The target is an OmpR/PhoB-type domain-containing protein.

Target sequence: MKQEAIELADRIMLPRRQRQIFLALAEARSFLSADQLADRVYSDDPDGGPLDARGCTYAFLNRLRRSVAPHGVSIITSRHLGYRLEMPARGEDHHG

Starting minibinder sequence: MSPLLRFAASQQLAIRKYRALGDDDGLRRVVERISRTPPDPKRSEADSALRRYREAAERILAQ

This is the structural model for those sequences.
């Protein structure tokens, strides 16, 4: 999944923050909460990232969902578990 | 802004100051203050911020 996700992210030309979230979800293979995503996106920032990292992450998730939907990728949302990536079947099965 | 979130913001500013000064003792005090701050389930945004700021201070200290 990780290498396939890297190739897809490059093909879509995901902006930096959307790419970070996409690859974090692909690597996790399970649900991540918005706080867990914010941690993965911002933990390398020199000062720990914005105070409202969760709100920023919600905005990037919305943009990411729209960016990947034409390519057959879904972001599955669970109120209690968070977000999970669902990739299309191996290879490209999207015709756009 | 909640008092806990305001505290988190103040610790981020302290990290920026102590990093600029090379003040490792200041950074250790940030880690200590955050570590003794109990989590608040009703303030998960503040908890997340404090965790990220503690980790940022720890990374600087490890350099």
């Amino acid at each position: 999944m990780k290498q396939e996700a890297i190739e897809l992210a490059d093909r879509i030309m995901l902006p930096r923050r959307q790419r970070q979230i996409f690859l974090a979800l692909a690597e996790a293979r399970s649900f991540l909460s918005a706080d867990q995503l914010a941690d993965r996106v911002y933990s390398d920032d020199p000062d720990g990232g914005p105070l409202d990292a969760r709100g920023c992450t919600y905005a990037f998730l919305n943009r990411l969902r729209r960016s990947v939907a034409p390519h057959g990728v879904s972001i599955i949302t669970s109120r209690h578990l968070g977000y999970r990536l669902e990739m299309p079947a191996r290879g490209e099965d999207h015709h756009g | 802004m909640s008092p806990l979130l305001r505290f988190a913001a103040s610790q981020q500013l302290a990290i920026r100051k102590y990093r600029a000064l090379g003040d490792d003792d200041g950074l250790r005090r940030v880690v200590e203050r955050i570590s003794r701050t109990p989590p608040d389930p009703k303030r998960s945004e503040a908890d997340s911020a404090l965790r990220r700021y503690r980790e940022a201070a720890e990374r600087i200290l490890a350099q």

All structures and outcomes here are in silico predictions, with binding judged by a model's interface score rather than measured.

What happens when the binder's third helix takes the swap Arg52→Lys?

The modelled interaction gets much weaker. Arg52 forms a salt bridge with target Asp39 and hydrogen-bonds to the backbone of target Gly48 and Pro50, whereas the lysine variant cannot be placed reliably. Lysine keeps the charge, so arginine's broad, hydrogen-bonding guanidinium group probably matters. The starting design remains the incumbent, the best so far.

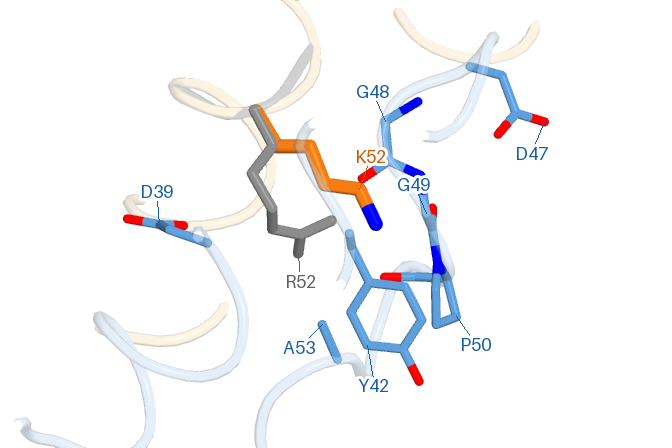
Arg52→Lys overlaid on the earlier pose, with the old side chain gray, the new one orange and target residues, including Asp39, Gly48 and Pro50, blue. Each close-up shows one of several predicted models, with close polar atoms joined by dashes; the text goes by what most predictions agree on, which may be fewer bonds.

How do Glu45→Gln and Ala56→Glu fare together in that helix?

They underperform badly in silico, leaving the binding position uncertain. Binder Glu45 lies against the like-charged target Asp52, so neutralizing it looks harmless. Binder Ala56, however, grazes target Pro46, Asp47 and Gly48, where glutamate could bring crowding and repulsion. This step cannot separate the two effects.

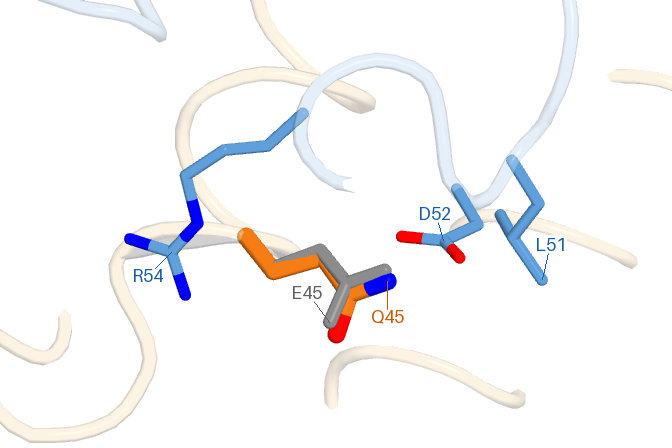
Glu45→Gln on the earlier pose, beside target Leu51, Asp52 and Arg54.

What does Arg59→Ser do near the binder's C-terminus?

It is far inferior by the score. Arg59 hydrogen-bonds to the backbone of target Ser43 and Asp45, and no dependable complex emerges without it. Serine can also donate a hydrogen bond, but is probably too short to reach this loop.

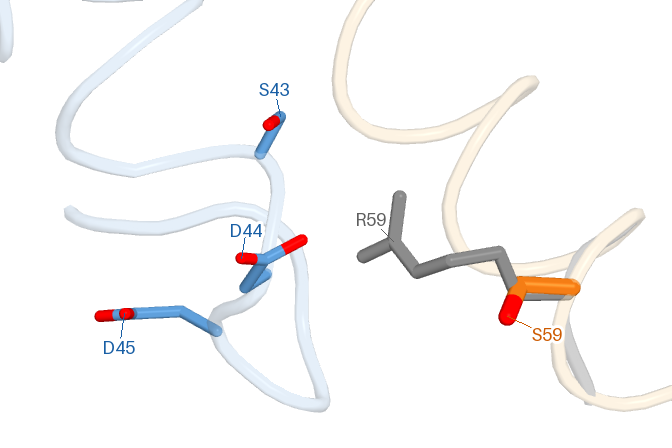
Arg59→Ser on the earlier pose, with target Ser43, Asp44 and Asp45.

What if Leu5→Val, in the first helix, accompanies Arg52→Met?

The modelled interaction weakens sharply, and the binder's placement is unclear. Binder Leu5 rests against target Leu51, which the shorter valine may struggle to reach. Methionine lacks Arg52's charge and hydrogen-bond donors. Either loss could contribute.

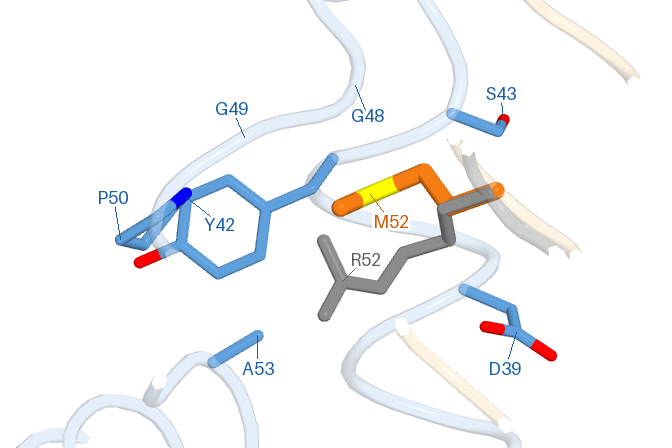
Arg52→Met on the earlier pose, near target Asp39, Gly48 and Pro50.

How does the binder respond to Arg19→Trp with Arg52→His?

It greatly underperforms the incumbent in silico, with no trustworthy arrangement on the target. Arg19, in the first helix, touches target Pro46 and hydrogen-bonds to its backbone. Histidine's shorter reach at binder position 52 could be enough to explain the drop, so the tryptophan's effect is unknown.

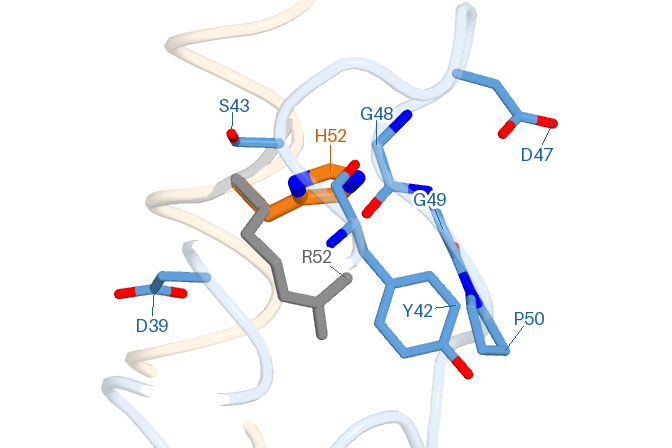
Arg52→His on the earlier pose, near target Asp39, Gly48 and Pro50.

What comes of Ser44→Thr and Ala49→Lys in the third helix?

By the score, the pair is much inferior. Binder Ser44 hydrogen-bonds to target Arg54, and binder Ala49 just brushes target Leu51. Both swaps add bulk where room may be limited, but the variant's position is too uncertain to show a clash.

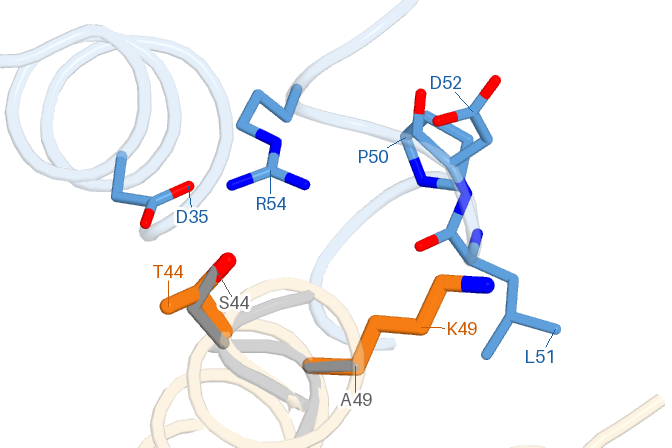
Ser44→Thr and Ala49→Lys on the earlier pose, with target Asp35, Leu51 and Arg54.

Where do Gln12→Lys and Tyr53→Arg leave the design?

It is about level by the score, so the incumbent stays. In the first helix, Gln12 hydrogen-bonds to the backbone of target Asp47 and Gly49; lysine keeps the Gly49 bond and forms a salt bridge with Asp47. In the third, Tyr53 lies against target Asp47, Gly48 and Leu51 and bonds to the loop's backbone; arginine gives up the packing but bonds to the backbone of Gly48 and Gly49. Other contacts shift too, and gains and losses may roughly cancel.

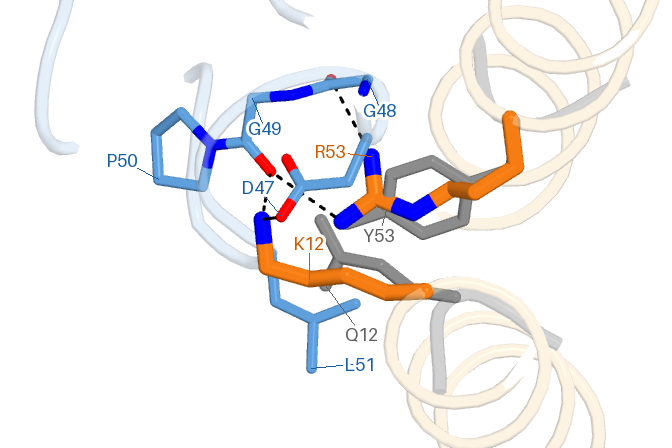
Tyr53→Arg and Gln12→Lys beside the target stretch from Asp47 to Leu51.

What is the effect of Arg19→Tyr with Arg59→Asn?

The modelled interaction becomes far weaker, without a credible docked structure. Both binder arginines donate hydrogen bonds to the backbone of the target's acidic loop. Replacing Arg59 is already costly on its own, so asparagine's short reach is a plausible cause, though tyrosine may contribute.

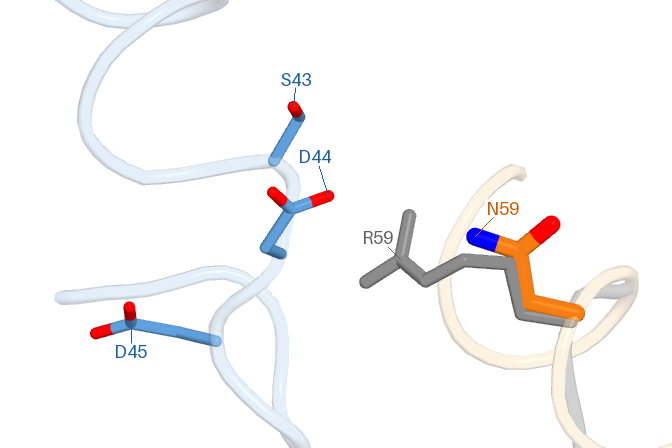
Arg59→Asn on the earlier pose, with target Ser43, Asp44 and Asp45.

And what about Gln12→His with Arg19→Lys, both in the first helix?

This variant underperforms by a wide margin in silico. Histidine may be unable to reproduce Gln12's bonds to the backbone of target Asp47 and Gly49, and lysine may lose Arg19's bond to target Pro46. The complex is unreliable, and this step isolates neither swap.

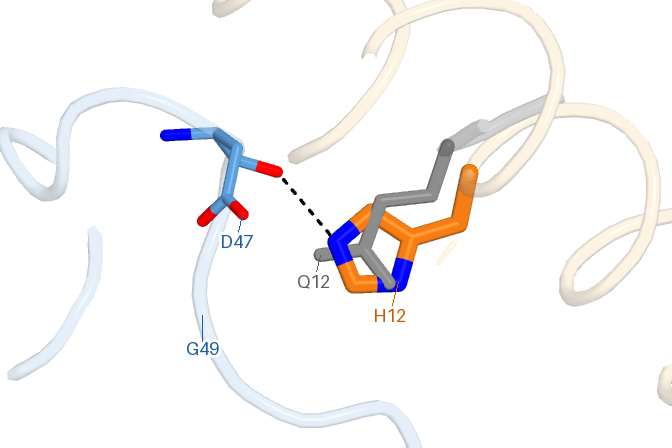
Gln12→His beside target Asp47 and Gly49.

What does Glu55→Ala change in the third helix?

The modelled interaction gets stronger, and the swap is carried forward. Neither side chain holds a steady contact with the target, but elsewhere binder Met1, Ser48 and Arg59 settle against target Leu51, Asp35 and Asp44, respectively. Removing a negative charge may ease the approach to this aspartate-rich surface.

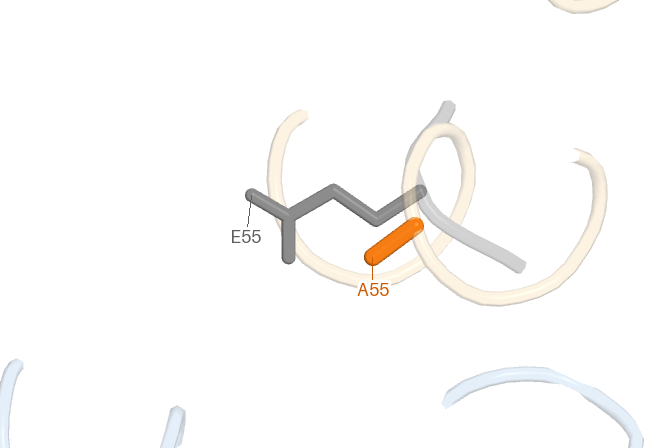
Glu55→Ala, with no target residue near enough to draw.

How does the new incumbent take Gln12→Tyr and Arg52→His?

The result is far inferior by the score, with no well-defined binding position. Between them, binder Gln12 and Arg52 hydrogen-bond to the target backbone from Asp47 through Pro50. Rigid rings probably cannot put their donors in the same places, although each swap's share is unknown.

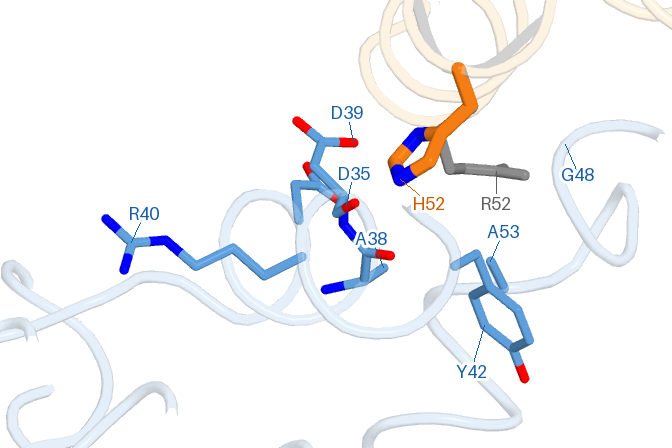
Arg52→His on the earlier pose, near target Asp35, Asp39 and Gly48.

What follows from Leu5→Ile alone?

The design underperforms in silico. Isoleucine still meets target Leu51, but binder Met1 and Ala9 lose touch with it, and binder Arg19 loses its bond to target Pro46. New contacts from binder Gln12 and Ala49 apparently do not compensate. Branching closer to the backbone may disturb the fit around the target's leucine.

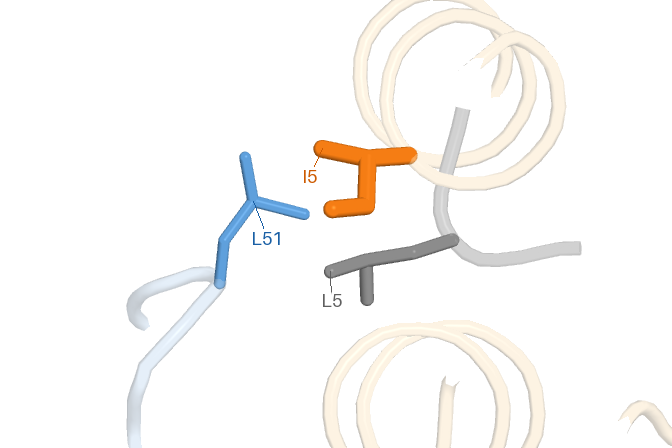
Leu5→Ile against target Leu51.

How do the aromatic swaps Leu5→Phe and Arg59→Tyr compare with the incumbent?

They make the modelled interaction much weaker and its geometry doubtful. Phenylalanine may be too bulky for Leu5's place against target Leu51. Tyrosine lacks the charge and guanidinium group that Arg59 presents to target Ser43, Asp44 and Asp45. Either could be responsible.

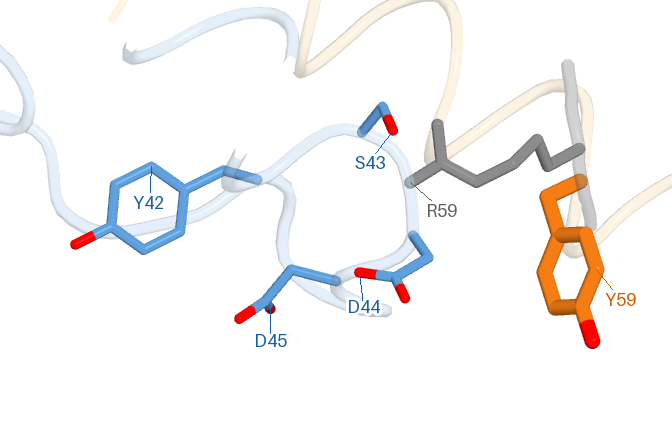
Arg59→Tyr beside the target stretch from Tyr42 to Asp45.

What happens with Asp24→Arg in the binder's second helix and Asp47→Asn in its third?

The pair is superior by the score, and both swaps join the incumbent. Neither position steadily touches the target before or after, so contacts do not explain the gain. Removing two acids and adding a base may improve long-range attraction to the acidic site.

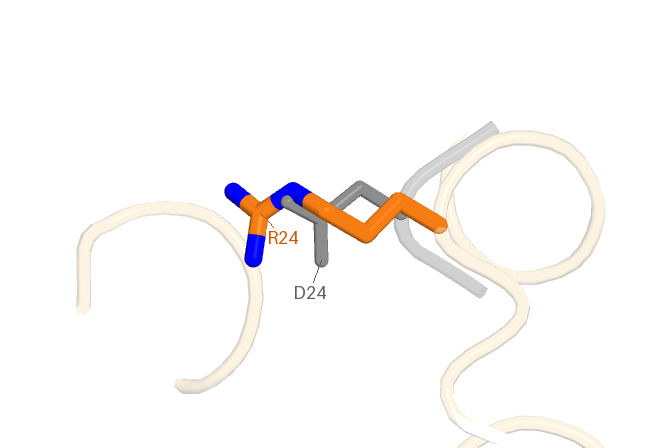
Asp24→Arg, with no target residue close enough to show.

What do Met1→Asn and Ala9→Phe do at the binder's N-terminal end?

Together they underperform heavily in silico. Met1 leans on target Leu51, and the polar asparagine lets that contact go. Phenylalanine touches the same leucine as Ala9 does, reaching no new partner despite its size. Lost hydrophobic cover, crowding or both may be at work.

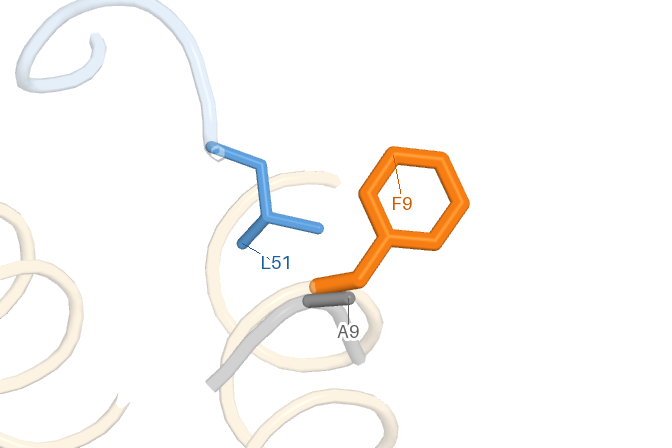
Ala9→Phe against target Leu51.

How does Arg51→Ala, in the third helix, play out?

The modelled interaction gets weaker. Alanine cannot replace Arg51's salt bridge with target Asp39, and binder Arg19, Ser44 and Ser48 lose contacts with target Pro46, Arg54 and Asp35, respectively. The bridge seems to help seat the wider interface.

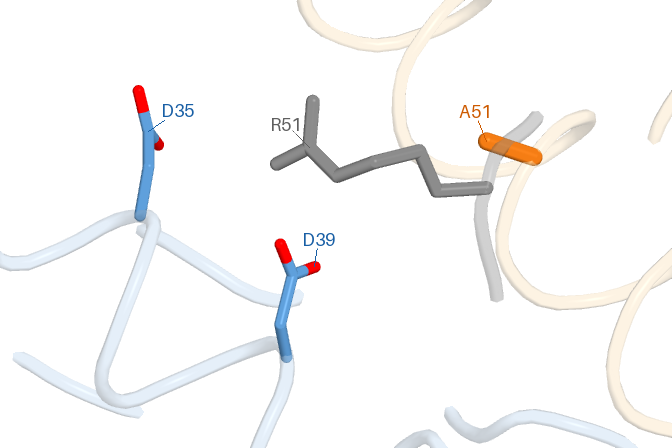
Arg51→Ala near target Asp35 and Asp39.

What results from Leu13→Glu with Arg19→Lys in the first helix?

This design far outperforms the incumbent in silico and replaces it. Binder position 13 has no lasting target contact either way, and Lys19 only grazes target Pro46, without arginine's backbone bond. Farther off, binder Glu45 gains a salt bridge with target Arg54 and a backbone hydrogen bond with target Asp35. Meanwhile, binder Ser44 releases target Arg54, and binder Tyr53 loses contacts with target Asp47 and Gly49.

A shift in seating may explain the gain, which added positive charge cannot, since the binder becomes more negative. Arg19→Lys also appears in the much poorer pairing with Gln12→His, so context matters and neither swap earns sole credit.

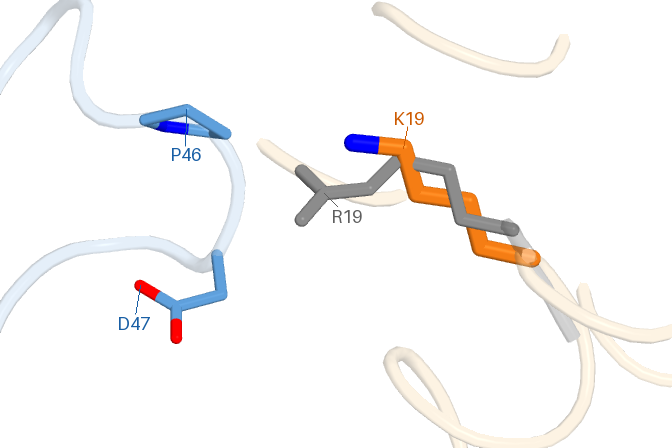
Arg19→Lys beside target Pro46 and Asp47.

What does Tyr53→Arg do on its own?

The modelled interaction is essentially unchanged, and tyrosine is kept. Its ring lies against target Gly48 and Leu51, while arginine instead hydrogen-bonds to the backbone of target Gly48 and Gly49. Binder Gln12 gains a bond to target Asp47, and binder Ser48 slips off target Asp35. Polar contacts can apparently stand in for packing here.

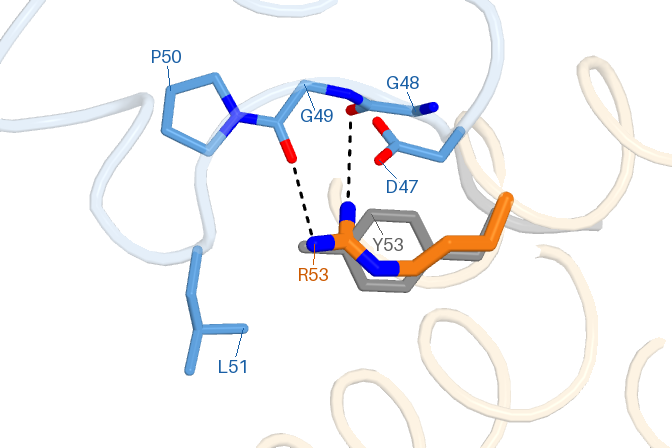
Tyr53→Arg beside the target stretch from Asp47 to Leu51.

Which design is best overall?

It carries Leu13→Glu, Arg19→Lys, Asp24→Arg, Asp47→Asn and Glu55→Ala. It is far superior to the start by the score, and its interface is predicted with confidence.

Final sequence: MSPLLRFAASQQEAIRKYKALGDRDGLRRVVERISRTPPDPKRSEANSALRRYRAAAERILAQ

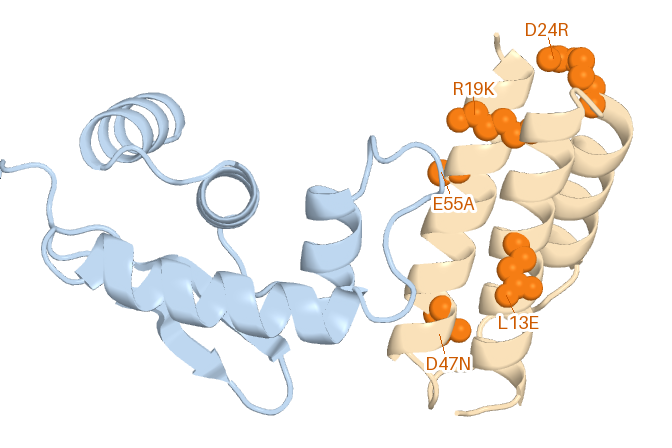
The final complex, with the target pale blue, the binder pale orange and side chains that differ from the start as orange spheres.

What does this target want from a binder?

The predictions favor long hydrogen-bond donors along the target's acidic loop. Binder Arg52 bonds to the backbone of target Gly48, and binder Arg59 to that of target Ser43 and Asp45; every variant replacing either is far inferior by the score. Binder Gln12 also holds the loop's backbone, while binder Arg16, Arg51 and Glu45 form salt bridges with target Asp47, Asp39 and Arg54, respectively. The binder's small Ser44 and Ser48 hydrogen-bond to target Asp35 and Asp39.

Around target Leu51, the predictions favor a hydrophobic patch of binder Met1, Leu5 and Ala9, with either tyrosine or arginine tolerated at binder position 53. They argue against replacing Arg51, Arg52 or Arg59, changing Leu5's shape and, less certainly, enlarging the alanines that face the target. The predicted gains all come from swaps outside the interface or at its edge, often removing acidic side chains, with the central binding residues left in place.